The target is an ankyrin repeat domain-containing protein from bacteria, and the sequence shown may be only one domain of it. Ankyrin repeats are well known as scaffolds for protein-protein recognition.

Target sequence: MVKEFVIAAHGNLEKTKVMLAAEPGLVNATWDWGGGDFEQAIGGAGHMGRKDIADFLISQGARMDIFVAAMLGDLDLVKAWLQAQPHQATARGPHGIPLLVHAQMGAKNGVKEASGVVEFLQSMAASQKA

The binder is a minibinder of 84 residues, a small helical protein that began as follows.

Starting design: PSAEERYRRLMRQFRETAAKLMARLNEDNRRRLERLVGAFENGENVVEPLVEFNADSYGDLDEESMELLFKVLRLYAQIMEVLQ

Predicted starting complex, target first:
């Protein structure tokens, strides 16, 4: 059930809604794809650039992380997170997918604010660290 | 084990896993995966091939194929960390 729900959240909004209505406890349930590759439904929506699915899950109590925030284009939240946890600038989310790629997926799928996060993260990568 | 030994093991696993996934795909989906895997191996921008695969091929994957895809991506990430 958890695996099926996490799979649904990668691209099927209607199935995600139906499954969550039947089993509300799934909203933050976690699937281990192996080797500690843990994923919640919102993580699948994140790296697939599915703002519609991510927004639905958030409205239902799903926990957010920096990867989803980057896909959604919430630059203020991404900056706040990196101020508290600077190492997340090079972190990888589910399946090893980088933070920058989450923003790029959002931008490619029409989340206009994600382009601002792409530019911000690229400018950070270009800067020499002290 | 040395960084060189880890790299060789990861590359072998990456290639084996990618081949298993490709064998499960129809021609169009295999072609898209080949572009994604090629971008990984050549150090090229992976976003466009990954977006294309997600948009046009991901919906055709059965559960076992999804697991193989995610393992390919994990192995790529581990390879990149060894190269740092």
């Amino acid at each position: 059930m958890v695996k099926e729900f996490v799979i649904a959240a990668h691209g099927n909004l209607e199935k995600t809604k139906v499954m969550l209505a039947a089993e509300p406890g799934l909203v933050n349930a976690t699937w281990d794809w192996g080797g500690g590759d843990f994923e919640q439904a919102i993580g699948g929506a994140g790296h697939m650039g599915r703002k519609d699915i991510a927004d639905f899950l958030i409205s239902q109590g799903a926990r957010m992380d920096i990867f989803v925030a980057a896909m959604l284009g919430d630059l203020d939240l991404v900056k706040a997170w990196l101020q508290a946890q600077p190492h997340q600038a090079t972190a990888r989310g589910p399946h090893g997918i980088p933070l920058l790629v989450h923003a790029q997926m959002g931008a490619k799928n029409g989340v206009k604010e994600a382009s601002g996060v792409v530019e911000f993260l690229q400018s950070m990568a270009a800067s020499q660290k002290a | 084990p040395s960084a060189e030994e880890r790299y060789r093991r990861l590359m072998r696993q990456f290639r084996e896993t990618a081949a298993k996934l490709m064998a499960r795909l129809n021609e169009d989906n295999r072609r898209r995966l080949e572009r994604l895997v090629g971008a990984f191996e050549n150090g090229e921008n992976v976003v466009e091939p990954l977006v294309e695969f997600n948009a046009d091929s991901y919906g055709d994957l059965d559960e076992e194929s999804m697991e193989l895809l995610f393992k390919v991506l994990r192995l790529y990430a581990q390879i990149m960390e060894v190269l740092q």

Every structure described here is a model, and every verdict on binding comes from a computed estimate of the interface, not from an experiment.

In the starting model, the binder met the target with its third and fourth helices. On helix 3, Val47 lay against the target's Val101 and Gln104, Val51 against Met105 and Lys108, Asn54 against Met48 and Met105, and Tyr58 against His10 and Met48. On helix 4, Glu63 and Glu67 both formed salt bridges with the target's Lys3, and Glu67 also touched Trp33. Met66 met Ile7, Phe70 sat among His10, Trp33 and His95, and Leu73 covered His95 and Ile97. Arg74 paired with Asp37, while Ala77 rested near Arg92 and Gly96. The surface on offer was therefore mixed: greasy patches, several aromatic or histidine side chains, and a few charges. Each trial below changed one or two binder residues in the incumbent, the best design so far, and a change was kept only if the prediction improved.

The first trial put arginine in place of Val51, in the middle of helix 3. The valine had been packed against the target's Met105 and Lys108. After this substitution, the binder was predicted to show a large loss in affinity relative to the incumbent, so Val51 stayed. The arginine still touched Met105, but its positive charge now sat close to that of Lys108. Repulsion between the two is a likely part of the cost.

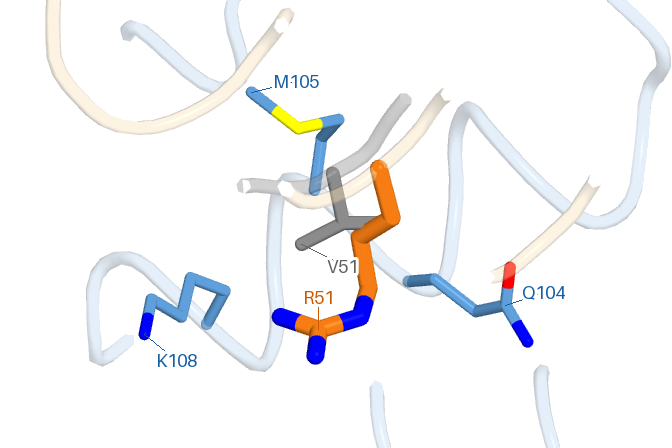
Arginine in place of the binder's Val51, with the old side chain in gray, the new one in orange and the target's Gln104, Met105 and Lys108 in blue. In every panel, a dashed line is a polar contact in that particular model; the text follows the consensus of the predictions, so the two can differ.

The next trial moved to helix 4, with leucine in place of Phe70. The phenylalanine had nestled among the target's His10, Trp33 and His95. With the incumbent as the baseline, this substitution was predicted to lower affinity for the target, and Phe70 was retained. Leucine kept all three contacts, but it has no aromatic ring to offer a tryptophan and two histidines, which may be why it fell short. Nearby, Glu63 lost its salt bridge with Lys3 and came near the target's Glu4, a like charge.

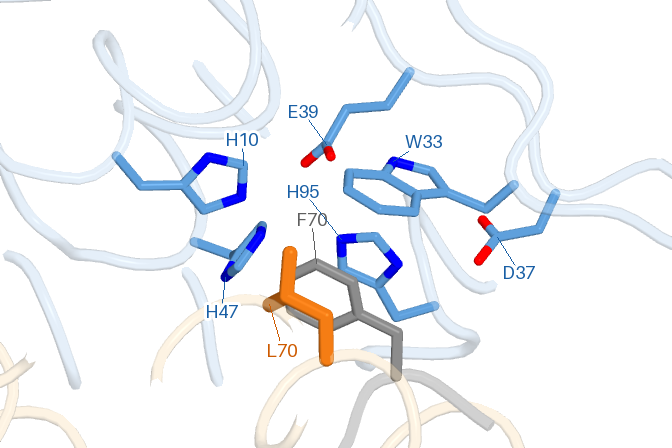
Leucine in place of the binder's Phe70, shown with the target's His10, Trp33, Asp37, Glu39, His47 and His95.

The third trial placed leucine in place of Glu67, also on helix 4. The glutamate had done two jobs, forming a salt bridge with the target's Lys3 and lying against Trp33. It was the leucine variant whose binding was assessed here, and that binding was predicted to be weaker than the incumbent's. Glu67 therefore remained. The leucine still met Trp33 but had no charge to offer Lys3, and the missing salt bridge probably explains the drop.

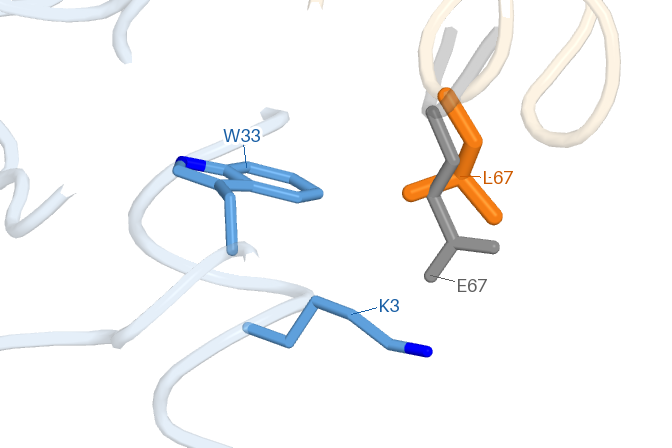
Leucine in place of the binder's Glu67, shown with the target's Lys3 and Trp33.

Trial four put leucine in place of Ala77, toward the end of the helix 4 contact surface. The small alanine had rested against the target's Arg92 and Gly96. The predicted effect of the substitution on binding was neutral, and the incumbent was left unchanged. Despite its greater size, leucine only grazed the same two residues, so the extra bulk seems to have found little to hold.

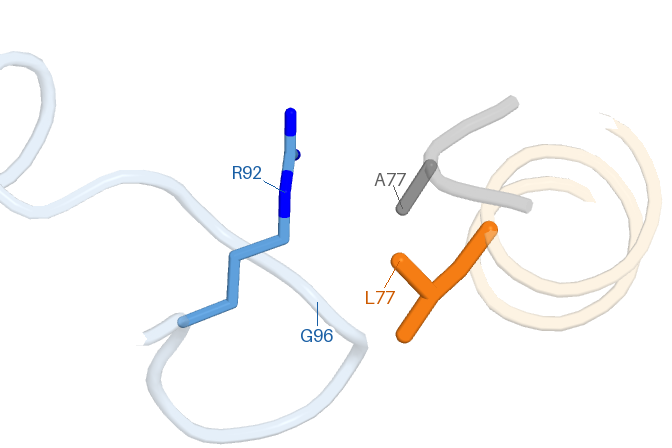
Leucine in place of the binder's Ala77, shown with the target's Arg92 and Gly96.

In the fifth trial, phenylalanine took the place of Tyr58 on helix 3. The tyrosine had packed against the target's His10 and Met48, with no hydrogen bond seen from its hydroxyl. The phenylalanine variant was predicted to bind the target more avidly than the incumbent, and it became the new incumbent. The ring kept both contacts, and the binder's Phe70 now also reached His47. Shedding a polar group that had no evident partner in a largely greasy spot is a plausible reason for the gain.

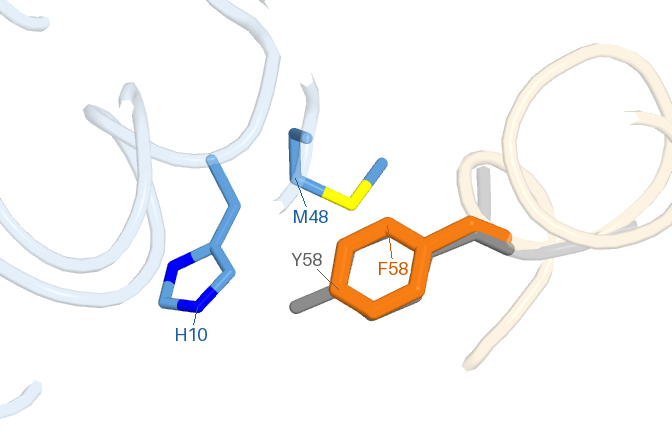
Phenylalanine in place of the binder's Tyr58, shown with the target's His10 and Met48.

Trial six made two substitutions at once: lysine in place of Leu50 on helix 3, and tyrosine in place of Phe70 on helix 4. Leu50 had touched the target's Val101, while Phe70 lay among His10, Trp33, His47 and His95. For the pair, the predicted change in binding was a decrease, so neither was carried forward. New polar contacts did form: Lys50 hydrogen-bonded to His47, Tyr70 to His10, and the binder's Glu48 made a salt bridge with Arg92. Yet Phe58 lost His10 and Asn54 lost Met48. Those losses may have outweighed the polar gains, though the trial cannot say which substitution did the harm.

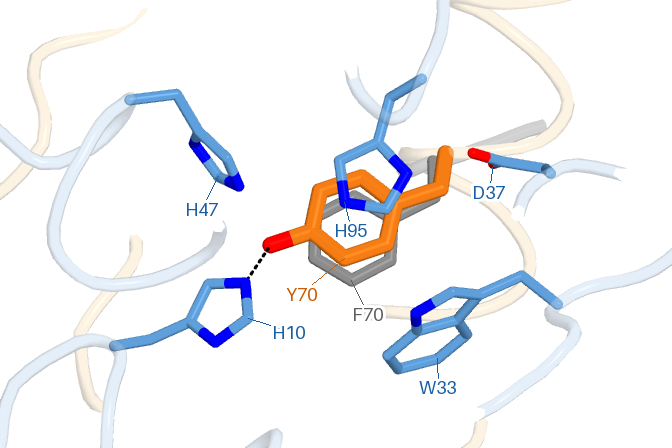
Tyrosine in place of the binder's Phe70, from the trial that also changed Leu50, shown with the target's His10, Trp33, Asp37, His47 and His95.

Trial seven returned to Ala77, this time with glutamate. In the incumbent, the alanine touched only the target's Arg92. After this substitution, the binder was predicted to show parity in affinity with the incumbent, which stood. An acid beside an arginine sounds promising, but the model showed contact without a salt bridge, so the charge may have gone largely unused. Two neighboring contacts also disappeared, Glu67 with Lys3 and Arg74 with His95, although in each case it was only the packing that was lost.

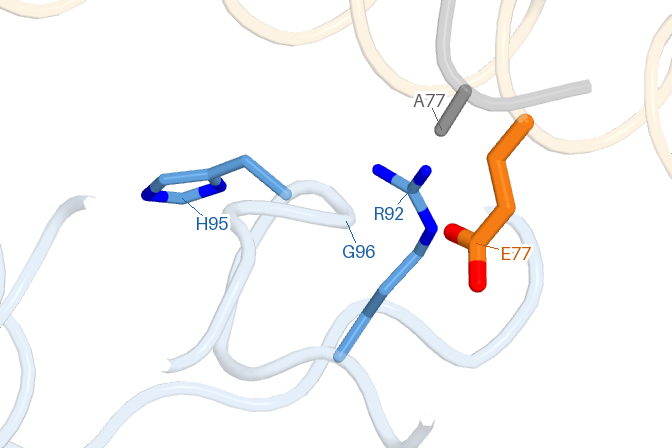
Glutamate in place of the binder's Ala77, shown with the target's Arg92, His95 and Gly96.

Trial eight tried tyrosine in place of the same Ala77, again starting from an alanine that touched Arg92. With the incumbent as the baseline, the substitution was predicted to lower affinity for the target, and alanine stayed. This happened even though the tyrosine touched more of the target, reaching Arg92, Gly96, Ile97 and Pro98. Phe70 lost its contact with His47, but the contacts alone do not explain the result. A large ring may simply be hard to fit here.

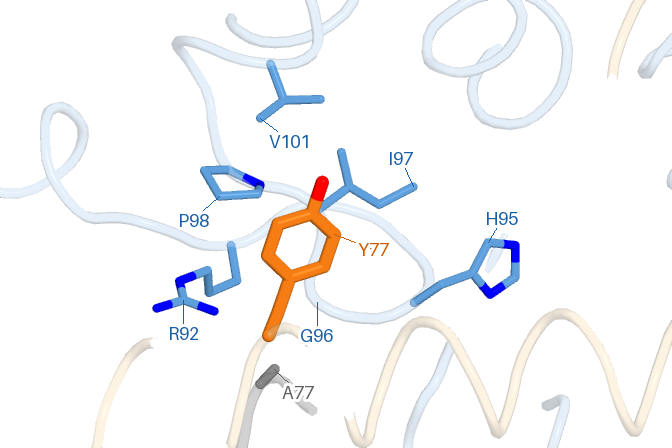
Tyrosine in place of the binder's Ala77, shown with the target's Arg92, His95, Gly96, Ile97, Pro98 and Val101.

Trial nine changed the residue next door, putting isoleucine in place of Tyr76. The tyrosine is on helix 4 but had no steady contact with the target. It was the isoleucine variant whose binding was assessed, and that binding was predicted to be stronger than the incumbent's. Isoleucine was therefore carried forward. It made no steady target contact either, so the interface offers no explanation. Any benefit would have to be indirect, perhaps through the binder itself.

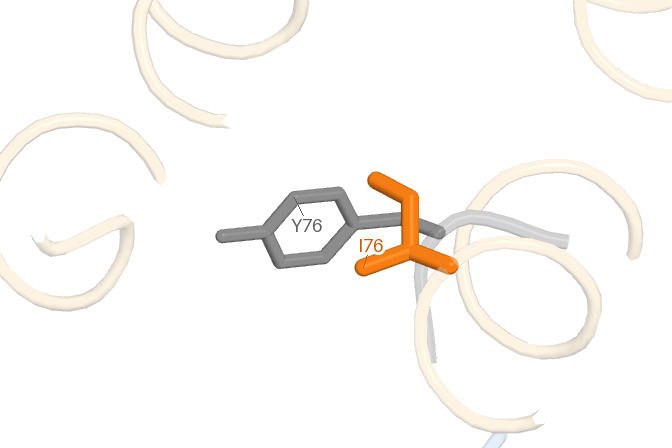
Isoleucine in place of the binder's Tyr76, with no target residue close enough to be drawn.

Trial ten put aspartate in place of Leu73, at the center of helix 4's contact with the target's His95 and Ile97. The predicted effect on binding was strongly detrimental, and Leu73 was kept. The aspartate remained near both residues, but a short, charged side chain is a poor match for the greasy Ile97. The disturbance also reached helix 3, where Val47 and Leu50 lost Val101 and Val51 lost Met105.

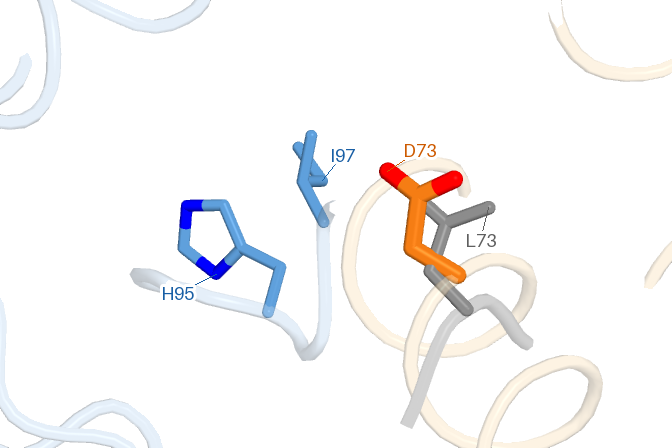
Aspartate in place of the binder's Leu73, shown with the target's His95 and Ile97.

Trial eleven went far from the interface, with methionine in place of Gln13 on helix 1. The glutamine had no steady contact with the target. The methionine variant was predicted to bind the target about as well as the incumbent, which was left as it was. The new side chain did not reach the target either, in keeping with the flat result.

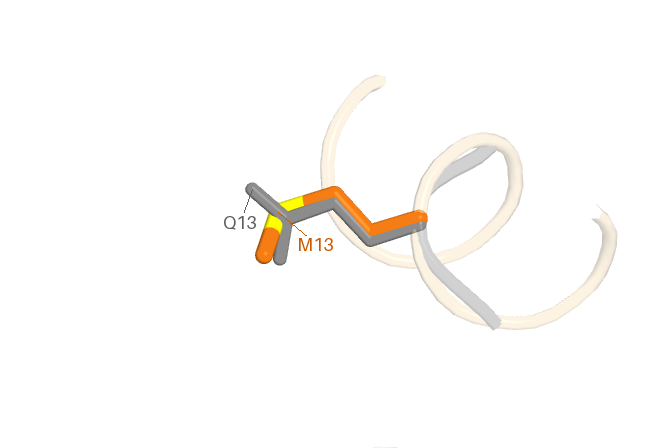
Methionine in place of the binder's Gln13, with no target residue close enough to be drawn.

Trial twelve paired two substitutions on helix 3: aspartate in place of Val47, and leucine in place of Asn54. Val47 had touched the target's Val101. Asn54 had packed against Met48 and Met105, and its side chain had hydrogen-bonded to the backbone of His47. For the pair, the predicted change in binding was an increase, and both were carried forward. Asp47 still touched Val101, and Leu54 still met both methionines but gave up the hydrogen bond. Leucine is a natural companion for methionine, which may have helped, but the two substitutions were never separated.

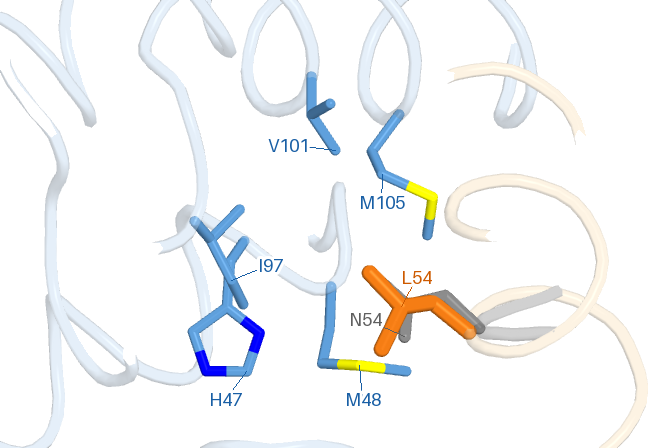
Leucine in place of the binder's Asn54, from the trial that also changed Val47, shown with the target's His47, Met48, Ile97, Val101 and Met105.

Trial thirteen combined leucine in place of Val51 with arginine in place of Leu73. Val51 had touched the target's Gln104, Met105 and Lys108, and Leu73 had covered His95 and Ile97. After these substitutions, the binder was predicted to show a loss in affinity relative to the incumbent, so both were dropped. Leu51 shifted toward His47 and Ile97 while holding Met105, and Arg73 kept His95 but lost Ile97. Trading a greasy side chain for a charged one beside Ile97 may have contributed, though the blame cannot be divided.

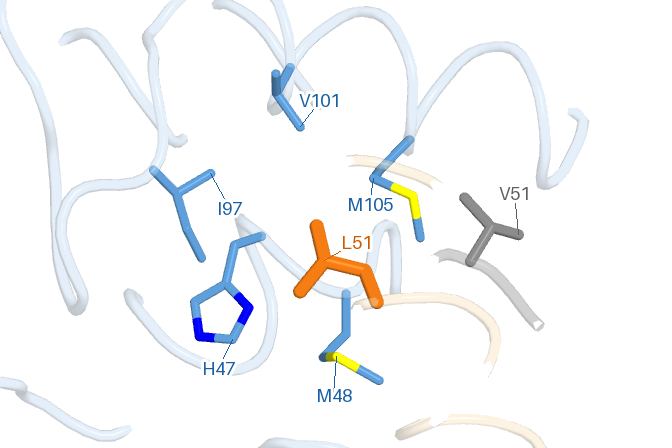
Leucine in place of the binder's Val51, from the trial that also changed Leu73, shown with the target's His47, Met48, Ile97, Val101 and Met105.

Trial fourteen replaced both acids that faced the target's Lys3, with serine in place of Glu63 and tyrosine in place of Glu67. Each glutamate had formed a salt bridge with that lysine; Glu63 also touched Ile7, and Glu67 touched Trp33. With the incumbent as the baseline, the pair was predicted to keep affinity at the same level, and the glutamates stayed. Both salt bridges were gone, but Ser63 hydrogen-bonded to Lys3, Tyr67 lay against Trp33, and Met66 gained His10 and Trp33. These contacts may have made up for the lost charge pairs.

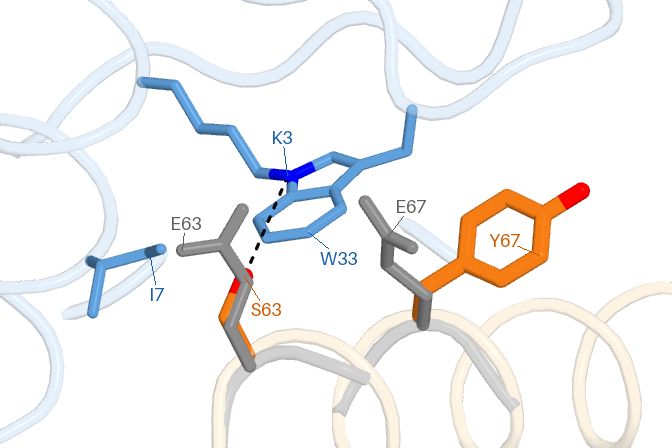
Serine in place of the binder's Glu63 and tyrosine in place of Glu67, shown with the target's Lys3, Ile7 and Trp33.

Trial fifteen put glutamine in place of Ile76 and threonine in place of Ala77. Ile76 had no steady target contact, and Ala77 touched Arg92. The binding of this double variant was predicted to be on par with the incumbent's, so neither substitution was adopted. Gln76 stayed clear of the target, and Thr77 only brushed Arg92, His95 and Gly96. Arg74 lost its backbone hydrogen bond with His95, while Leu50, Val51 and Ala55 picked up new greasy contacts, a mixture that could plausibly cancel out.

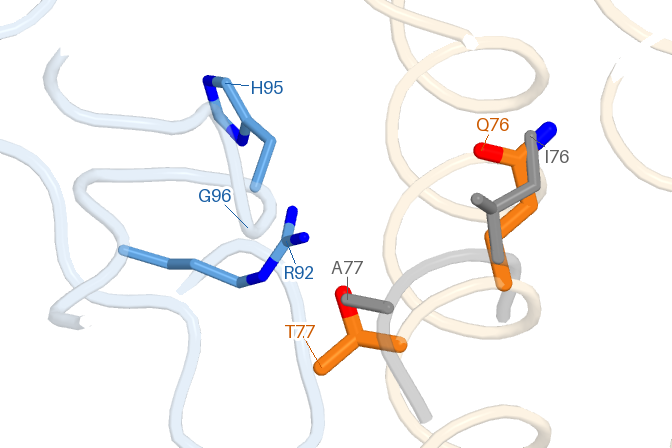
Glutamine in place of the binder's Ile76 and threonine in place of Ala77, shown with the target's Arg92, His95 and Gly96.

Trial sixteen tested methionine in place of Ile76, which still had no steady contact with the target. The predicted effect on binding was neutral, and isoleucine was kept. Methionine did not reach the target either, so one greasy side chain seems to have served as well as the other.

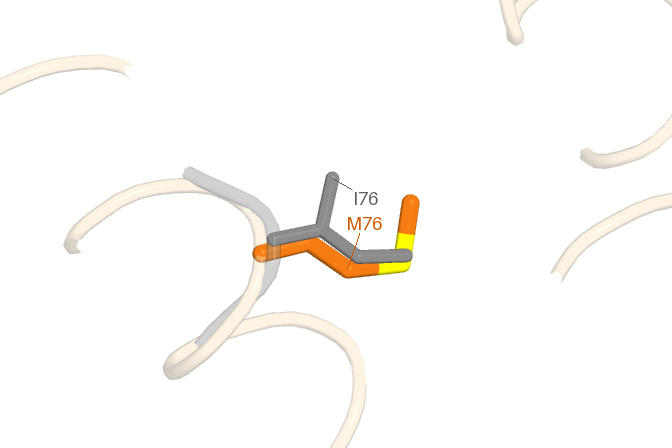
Methionine in place of the binder's Ile76, with no target residue close enough to be drawn.

The overall best was therefore the design that emerged from trial twelve. It carries aspartate at 47, leucine at 54, phenylalanine at 58 and isoleucine at 76. Its predicted improvement over the starting design is large, and its interface is modelled with confidence, though whether it really binds is unknown.

Final design: PSAEERYRRLMRQFRETAAKLMARLNEDNRRRLERLVGAFENGENVDEPLVEFLADSFGDLDEESMELLFKVLRLIAQIMEVLQ

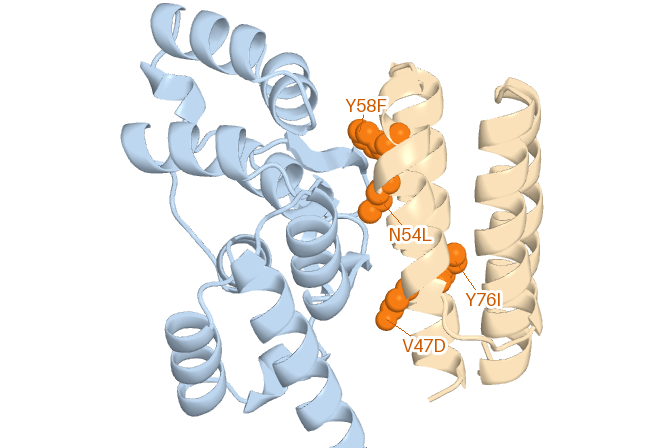
The whole final complex, with the target in pale blue, the binder in pale orange and the side chains that differ from the start as orange spheres.

What does this target want from a binder? The predictions favor a greasy, well-fitted core flanked by charges that match. At position 73, leucine suits His95 and Ile97; aspartate was much worse, and arginine also lost ground, though alongside a second change. At 70, phenylalanine is favored among His10, Trp33 and the nearby histidines; leucine fell short, as did tyrosine in a paired trial. Phenylalanine at 58 looks better than tyrosine against His10 and Met48. Leucine at 54 suits the two methionines, although its benefit cannot be separated from that of Asp47.

Charge needs care. A positive side chain at 51 is best avoided, because Lys108 is close by, and valine remains the safest choice there. Acids at 63 and 67 are well placed for Lys3. Losing Glu67 to leucine was costly, yet the serine and tyrosine pair held level, so other polar and aromatic contacts may substitute. Arg74, with its salt bridge to Asp37, was never varied and is worth keeping on chemical grounds alone.

At 77, alanine is sufficient: leucine and glutamate brought no gain, nor did threonine in a paired trial, and tyrosine did harm despite touching more of the target. More contact is not always better. Finally, position 76 shows that a residue without steady target contact can still matter to the prediction, since replacing its tyrosine with isoleucine helped for reasons the interface does not reveal.